# Fitting a minibinder to a Ktedonobacter ribonuclease

The site on this ribonuclease from Ktedonobacter sp. posed a problem of mixed chemistry. Its helices placed hydrophobic side chains beside positively charged ones, next to a strand with backbone groups available for hydrogen bonding. A binder had to cover the greasy surface without leaving polar groups buried and unpaired.

Target sequence: MQSPPVASTSKQLAQARIVLGVAGKDDYFGPLVISALYVDAWAEAQFSMLELHDMALLSDDLMLAKSEKIKAICAHALVIIGPTNYNKAYETTHSQESMLAWGNVRAIVNILDKATCNIVVAHQPGDVSIVETALAKKGRQVMLKQETDTRMDIALTAATVLAQAEYVQCLDQLAQRIGQSLPKEVSDEMMIKVGREIVVRGGKNALAEVAKLHFEVTKAILQIEGSNA

Starting minibinder, 85 residues: RRRRLSDDDDYFLWVKKDDDDDDDVAVLLFVDDFDGDLDLIAAGKATKKKDGNITEYYLPSDTGKSIITITVRETDDNIEIEVEE

The two are predicted to dock like this:
């Protein structure tokens, strides 16, 4: 006759969490960008269908298109530290890790204003003591987990795509403002050439508005190293 | 030129003791602008003075032509920050 249906097993629900991403950290030109996503099991399933697993093959246009879908899937936040503010902060702290921590705190708080969550996952949390101290002062304590392998959590990849898309848009806006292309992922020789063109047009101040000056390439652009009489 | 920040404002004040100078601190004050950018309104090495529930930080402005004073007042219920240049 008919067979009885097979009883389904209980499925463990994915734990809701805030997931942080970063872009521009290793890029000479452009801002530092931090992203945050509020991720539950439904969002994870949606991310799996976006084919995010190989970011190195995503064109800028495809990255932007996927980031728009990510924004539609879940609550999100973006924090941008532009080159001018980046350079001022770096001259005070000499620590990119401190800037990551400040951006992460702001992004976490932006999500916590929209959602209840006590878990944060980050690949690059910055200075964890800064993050924990700042959140405790705001009454917003969370458990911060560092995940060193982004392949273990598709939501970390999604957060990176969101941050990278914003980085690309910001870089284009800076390029339009100064009337000159600002390359990413190029040789030091190309960065030096572009940096020198910027300095010829608008001096060290123009460079500071578009580039992270603590990078070693700045010395070559400004011709500081190896000079002597 | 005076700006007042309260518990309801979105700000981030960071202070770190300088390892090479025990009497001075490094100070950053960020505020959130309307576009989601963090606006850095004070940055640098500062002299710290504390008197009870009031802490003051003195640092040179970006141009070096004036002194920025950050005053932090802690009460039982809130924290108030004033920035003067």
């Amino acid at each position: 006759m008919q067979s009885p249906p097979v009883a389904s097993t209980s499925k463990q629900l994915a734990q809701a969490r805030i997931v942080l991403g970063v872009a521009g950290k290793d890029d000479y030109f452009g801002p530092l960008v931090i992203s945050a996503l509020y991720v539950d099991a439904w969002a994870e399933a949606q991310f799996s269908m976006l084919e995010l697993h190989d970011m190195a093959l995503l064109s800028d246009d495809l990255m932007l298109a996927k980031s728009e879908k990510i924004k539609a899937i879940c609550a999100h936040a973006l924090v941008i530290i532009g080159p001018t503010n980046y350079n001022k902060a770096y001259e005070t702290t000499h620590s990119q890790e401190s800037m990551l921590a400040w951006g992460n705190v702001r992004a976490i708080v932006n999500i916590l204003d929209k959602a209840t969550c006590n878990i944060v996952v980050a690949h690059q949390p910055g200075d964890v003591s800064i993050v924990e101290t700042a959140l405790a002062k705001k009454g917003r304590q969370v458990m911060l987990k560092q995940e060193t392998d982004t392949r273990m959590d598709i939501a970390l990849t999604a957060a990176t795509v969101l941050a990278q898309a914003e980085y690309v848009q910001c870089l284009d806006q800076l390029a339009q403002r100064i009337g000159q292309s600002l390359p990413k992922e190029v040789s030091d020789e190309m960065m030096i050439k572009v940096g020198r063109e910027i300095v010829v047009r608008g001096g060290k101040n123009a460079l500071a508005e578009v580039a992270k000056l603590h990078f070693e390439v700045t010395k070559a652009i400004l011709q500081i190293e190896g000079s002597n009489a | 030129r005076r700006r007042r920040l309260s518990d309801d404002d979105d700000y981030f004040l960071w202070v770190k003791k300088d390892d090479d100078d025990d009497d001075d601190v490094a100070v950053l004050l960020f505020v959130d602008d309307f576009d989601g950018d963090l606006d850095l309104i004070a940055a640098g090495k500062a002299t710290k003075k504390k008197d009870g529930n009031i802490t003051e930080y003195y640092l040179p402005s970006d141009t070096g032509k004036s002194i920025i004073t950050i005053t932090v007042r802690e009460t039982d219920d809130n924290i108030e920050i004033e920035v003067e240049e």

The structures and binding effects described here, however believable, were computed rather than measured. Each variant was built on, and compared with, the best design up to that point, called the working design.

## 1. A43Q

Binder A43, on strand 4, grazed the target's K88 and T92. With glutamine there, predicted affinity fell. The variant could not be placed reliably on the target, so crowding by the longer side chain was only a guess.

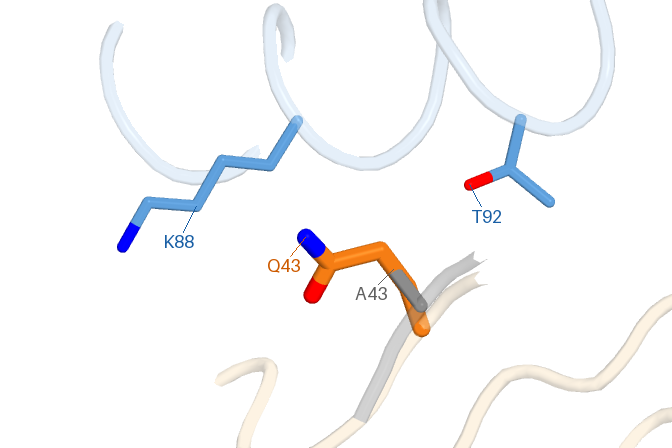
A43Q beside target K88 and T92, with the old side chain gray, the new one orange and target residues blue. Only one of the repeated predictions is pictured each time, with dashes for its possible hydrogen bonds; the description keeps to bonds found in a majority of the models.

## 2. F12D

On binder strand 2, F12 lay against target W102 and A134. Aspartate was predicted to stabilize the complex greatly, and this variant became the working design. D12 formed salt bridges with target R106 and K138, while binder W14 shifted from target T93 toward V105 and A134. The carboxylate probably suited these basic neighbors better than a ring, especially with W14 covering the hydrophobic surface nearby.

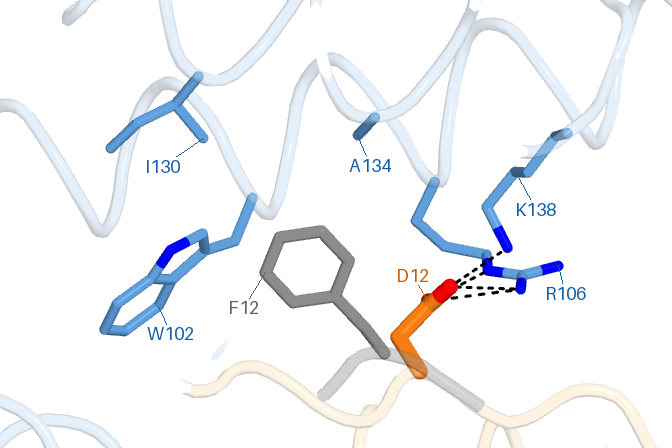
F12D with target W102, R106, I130, A134 and K138.

## 3. D12F, A26K and L28V

Binder D12 paired with target R106 and K138; on strand 3, A26 brushed target T92, and L28 covered A89, T92 and W102. With all three replaced, computed binding went down. F12 rested on target V105 and R106 without the salt bridges, K26 leaned on T92, and the shorter V28 lost A89. Lost charge pairing was a plausible cause, though the substitutions' contributions could not be separated.

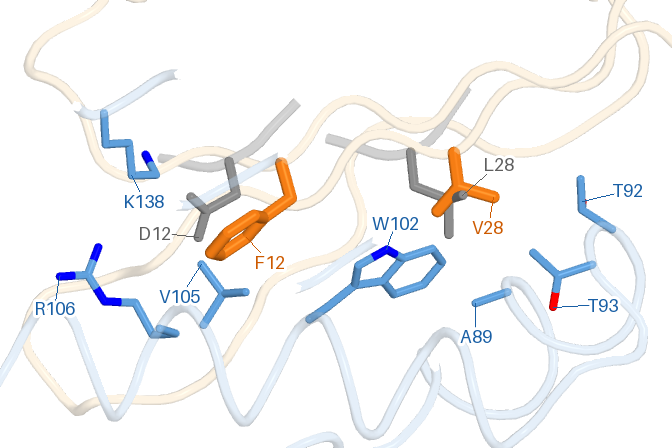
L28V and D12F with target A89, T92, T93, W102, V105, R106 and K138.

## 4. F30A

The ring of F30, on binder strand 3, sat against target W102. Cutting it back to alanine made the modelled interaction much weaker. No dependable binding geometry emerged, but a methyl group presumably could not replace the aromatic contact.

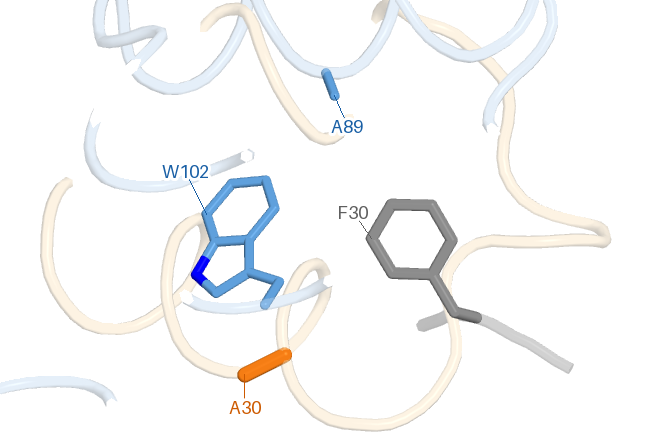
F30A, laid onto the earlier design's pose, with target A89 and W102.

## 5. F30Y

Tyrosine added just a hydroxyl to the same binder ring facing target W102. The predicted effect was strongly negative. Y30 still touched W102, so the contacts did not explain the loss. Taken with alanine, this suggested a snug, nonpolar pocket that needed a ring but could not accommodate a hydroxyl.

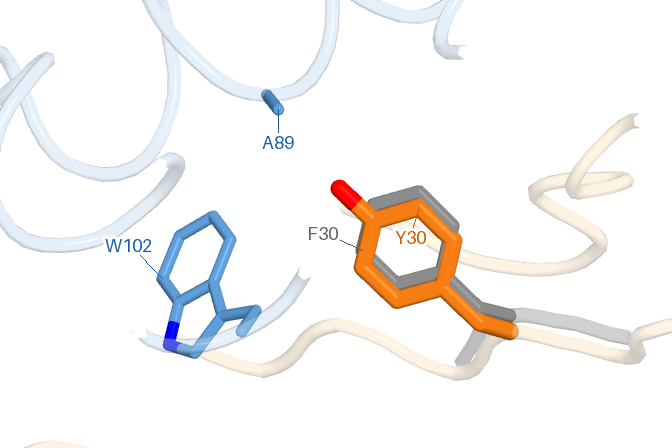
F30Y with target A89 and W102.

## 6. D39N

Binder D39, on strand 4, made only glancing contact with target N85. When it became a neutral amide, predicted affinity fell. N39 touched N85 just as lightly, and binder D32 lost its hydrogen bond to target N110. The local contacts offered no explanation, though less negative charge may have mattered near this basic site.

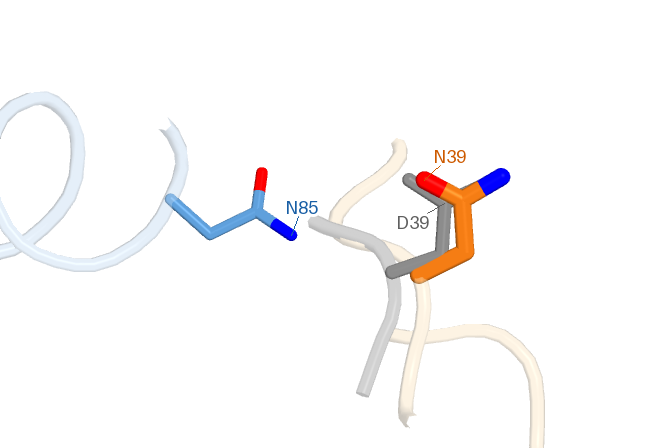
D39N beside target N85.

## 7. G44Y

G44, on binder strand 4, made a backbone hydrogen bond to target T92. Tyrosine here was predicted to destabilize the complex severely, and the variant's placement was uncertain. With the backbone so near the target helix, there was probably little room for a large ring.

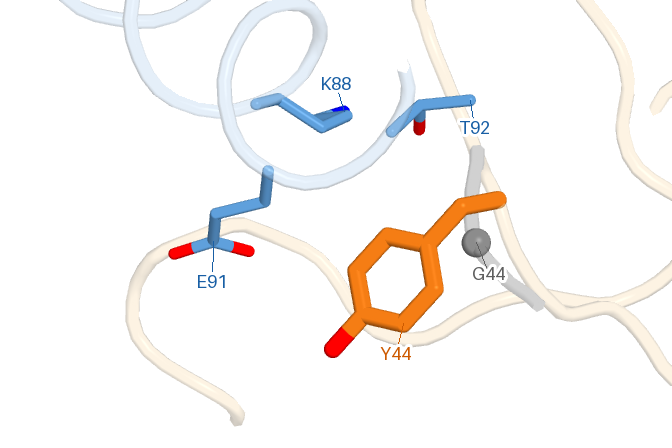
G44Y with target K88, E91 and T92.

## 8. L40A

Binder L40 reached from strand 4 to target N85, K88 and A89. With alanine, computed binding went down sharply. The model gave no trustworthy arrangement, but the leucine had likely filled space against this helix that alanine left empty.

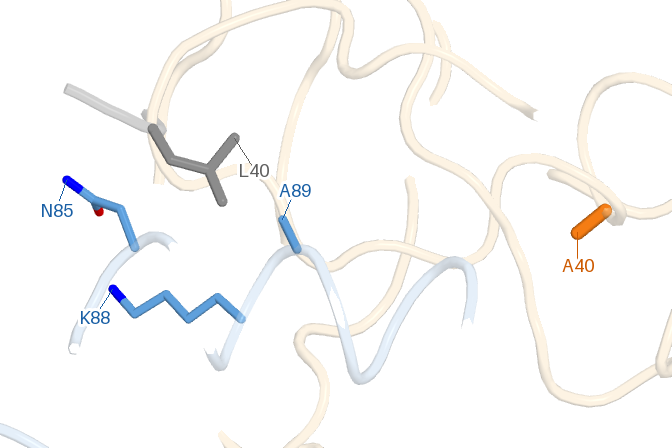
L40A, laid onto the earlier design's pose, with target N85, K88 and A89.

## 9. Y11N, D37N and D62S

Binder Y11, on strand 2, made a backbone hydrogen bond to target R106; D37, on strand 4, skimmed I80; and D62, in a loop, formed a salt bridge with K88. After these substitutions, the modelled interaction got far weaker.

The binder shifted. N11 kept the backbone bond and reached target V109 and K138, while N37 contacted L78 and I80 and hydrogen-bonded to E166. However, S62 could not keep the K88 salt bridge, and binder D12 lost its bridge to K138. Those losses may have outweighed the additions, but no single substitution could be blamed.

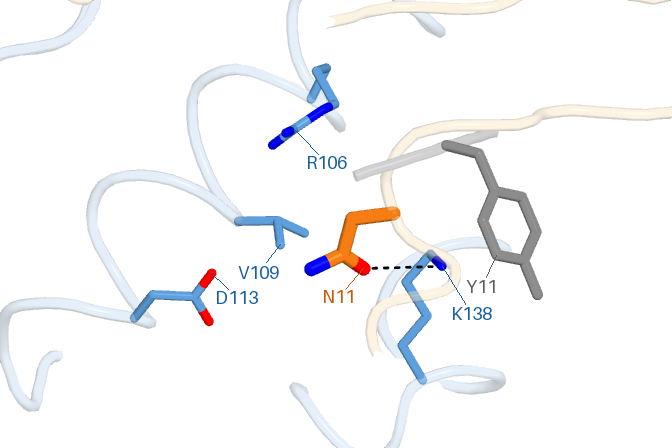
Y11N with target R106, V109, D113 and K138.

## 10. D12N

Asparagine preserved the shape of binder D12, the partner of target R106 and K138, while removing its charge. Predicted affinity fell steeply, and no reliable pose was found. Since both phenylalanine and asparagine fared much worse than aspartate in single substitutions, the negative charge itself appeared to matter.

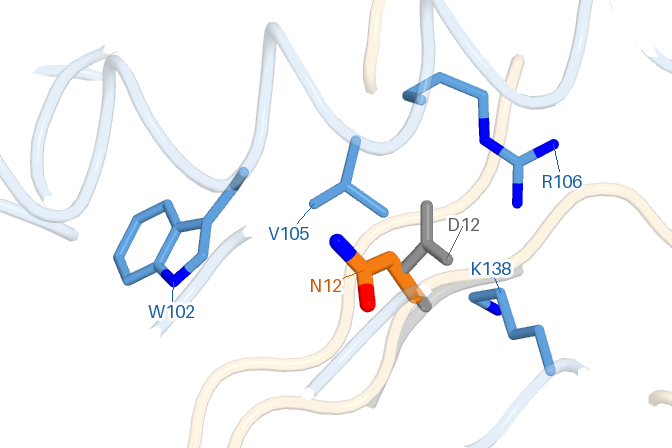
D12N with target W102, V105, R106 and K138.

## 11. G36A

G36, on binder strand 4, shared a main-chain hydrogen bond with target I80. Adding a methyl group had a large negative predicted effect. The resulting structure was too uncertain to interpret, but the close approach of the strands may have required glycine's small size or backbone freedom.

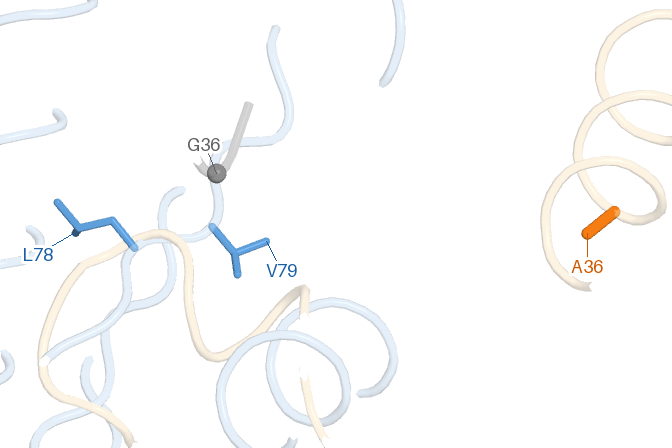
G36A, laid onto the earlier design's pose, with target L78 and V79.

## 12. D37R

Binder D37 lay just within reach of target I80. Reversing its charge was predicted to destabilize the complex. R37 lay along I80 and formed a salt bridge with target E166, but the binder moved, breaking the bonds from its D12 to target K138 and its Y11 to target R106. The new ion pair apparently did not repay that disruption.

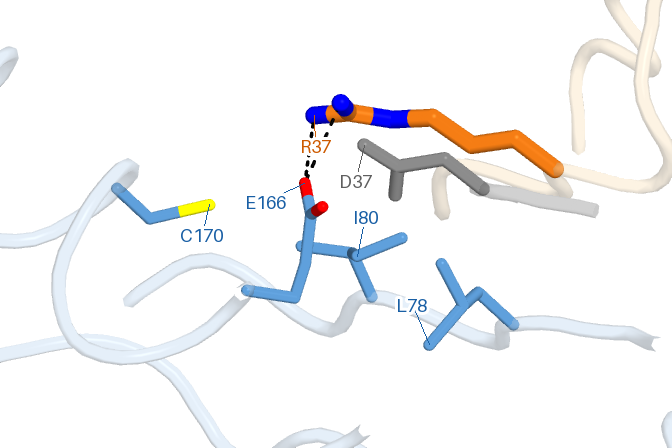
D37R, with the old binder laid onto the new pose, near target L78, I80, E166 and C170.

## 13. D32Q

D32, on binder strand 3, hydrogen-bonded to target N110. With glutamine, computed binding went up, and the variant became the working design. Q32 kept the N110 bond, rested against target R106 and added a hydrogen bond to the backbone of target L78. Its extra length and its amide, which can donate as well as accept hydrogen bonds, probably let it bridge helix and strand.

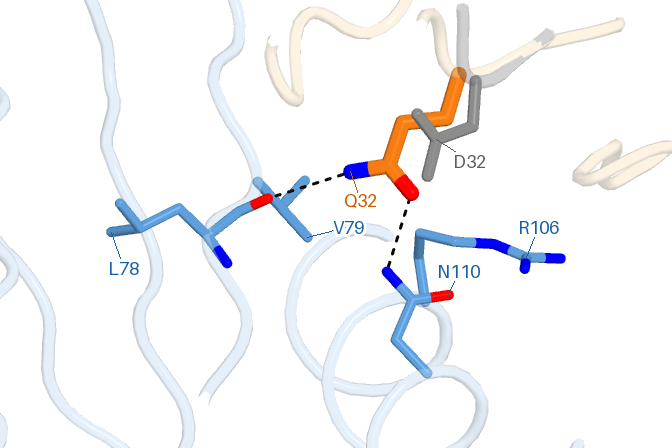
D32Q with target L78, V79, R106 and N110.

## 14. L38W

Binder L38, on strand 4, nestled against target V79 and I81, with its backbone bonded to I80 and N85. Tryptophan made the modelled interaction much weaker. In a shifted pose, W38 retained V79 and I80 and gained L78 and R106, but lost I81 and N85. Binder D10 and Y11 also lost their bonds to target R106. The indole was probably too bulky to fit without displacing the binder.

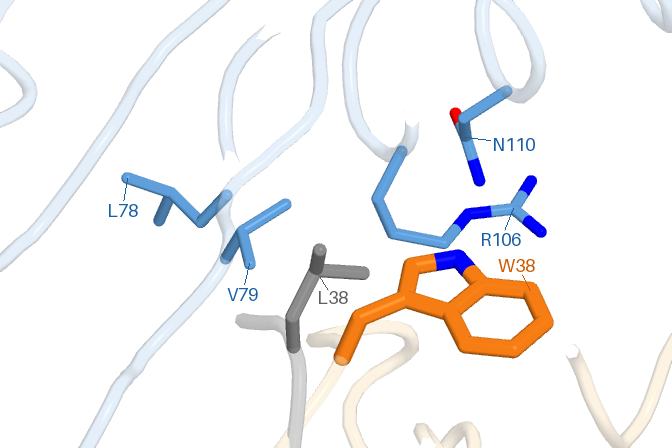
L38W, with the old binder laid onto the new pose, near target L78, V79, R106 and N110.

## 15. W14F, K16E and A26K

On binder strand 2, W14 covered target W102, V105, I130 and A134, and K16 had no lasting contact; on strand 3, A26 brushed T92. With these three substitutions, predicted affinity rose, and all were kept.

F14 covered the same hydrophobic patch, E16 lightly touched target T93, and K26 lay against T92. Binder Y11 gained a backbone hydrogen bond to target K138, and binder L38 reached R106. The smaller ring may have allowed closer seating, but no substitution was tested alone, and A26K had also appeared in the unfavorable variant 3.

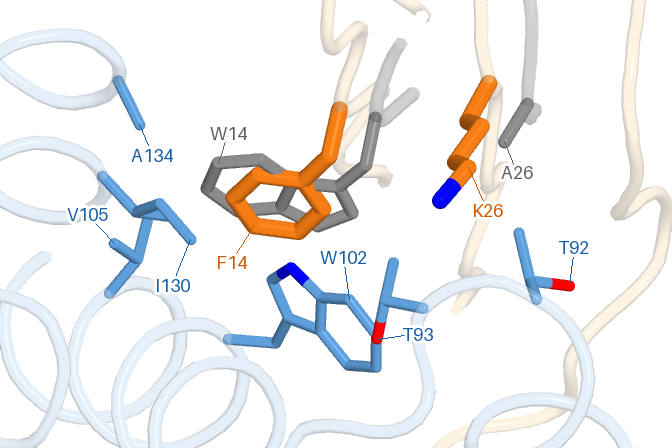
W14F and A26K with target T92, T93, W102, V105, I130 and A134.

## What the target wants from a binder

Variant 15 was the best design overall, carrying F12D, W14F, K16E, A26K and D32Q. Its interface was modelled with confidence, and its predicted binding was far stronger than the starting design's.

Final sequence: RRRRLSDDDDYDLFVEKDDDDDDDVKVLLFVQDFDGDLDLIAAGKATKKKDGNITEYYLPSDTGKSIITITVRETDDNIEIEVEE

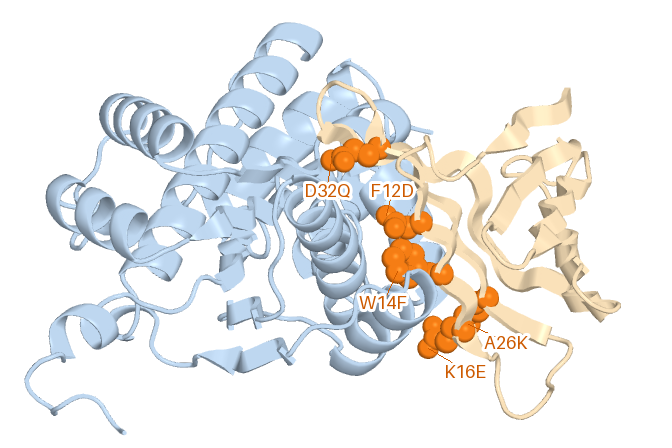
The final complex, with the target pale blue, the binder pale orange and side chains that differ from the start as orange spheres.

The predictions favored aspartate at binder position 12, pairing with target R106 and K138, and glutamine at 32, linking target N110 to the L78 backbone. Binder D10 and D62 supplied further salt bridges to target R106 and K88, though neither was tested alone.

Around target W102, they favored nonpolar coverage: phenylalanine specifically at binder position 30, supported by an aromatic ring at 14 and leucine at 28. Along binder strand 4, they favored glycine at 36 for backbone pairing with target I80, leucine at 38 against V79 and I81, and leucine at 40 against N85, K88 and A89.

The changes to avoid, by these predictions, were removing the charge at binder position 12 or 39, reversing it at 37, adding bulk at 36, 38, 43 or 44, trimming 30 or 40, and adding a hydroxyl at 30. New contacts did not improve predicted binding when they came with a shifted pose and broken bonds to target R106 or K138.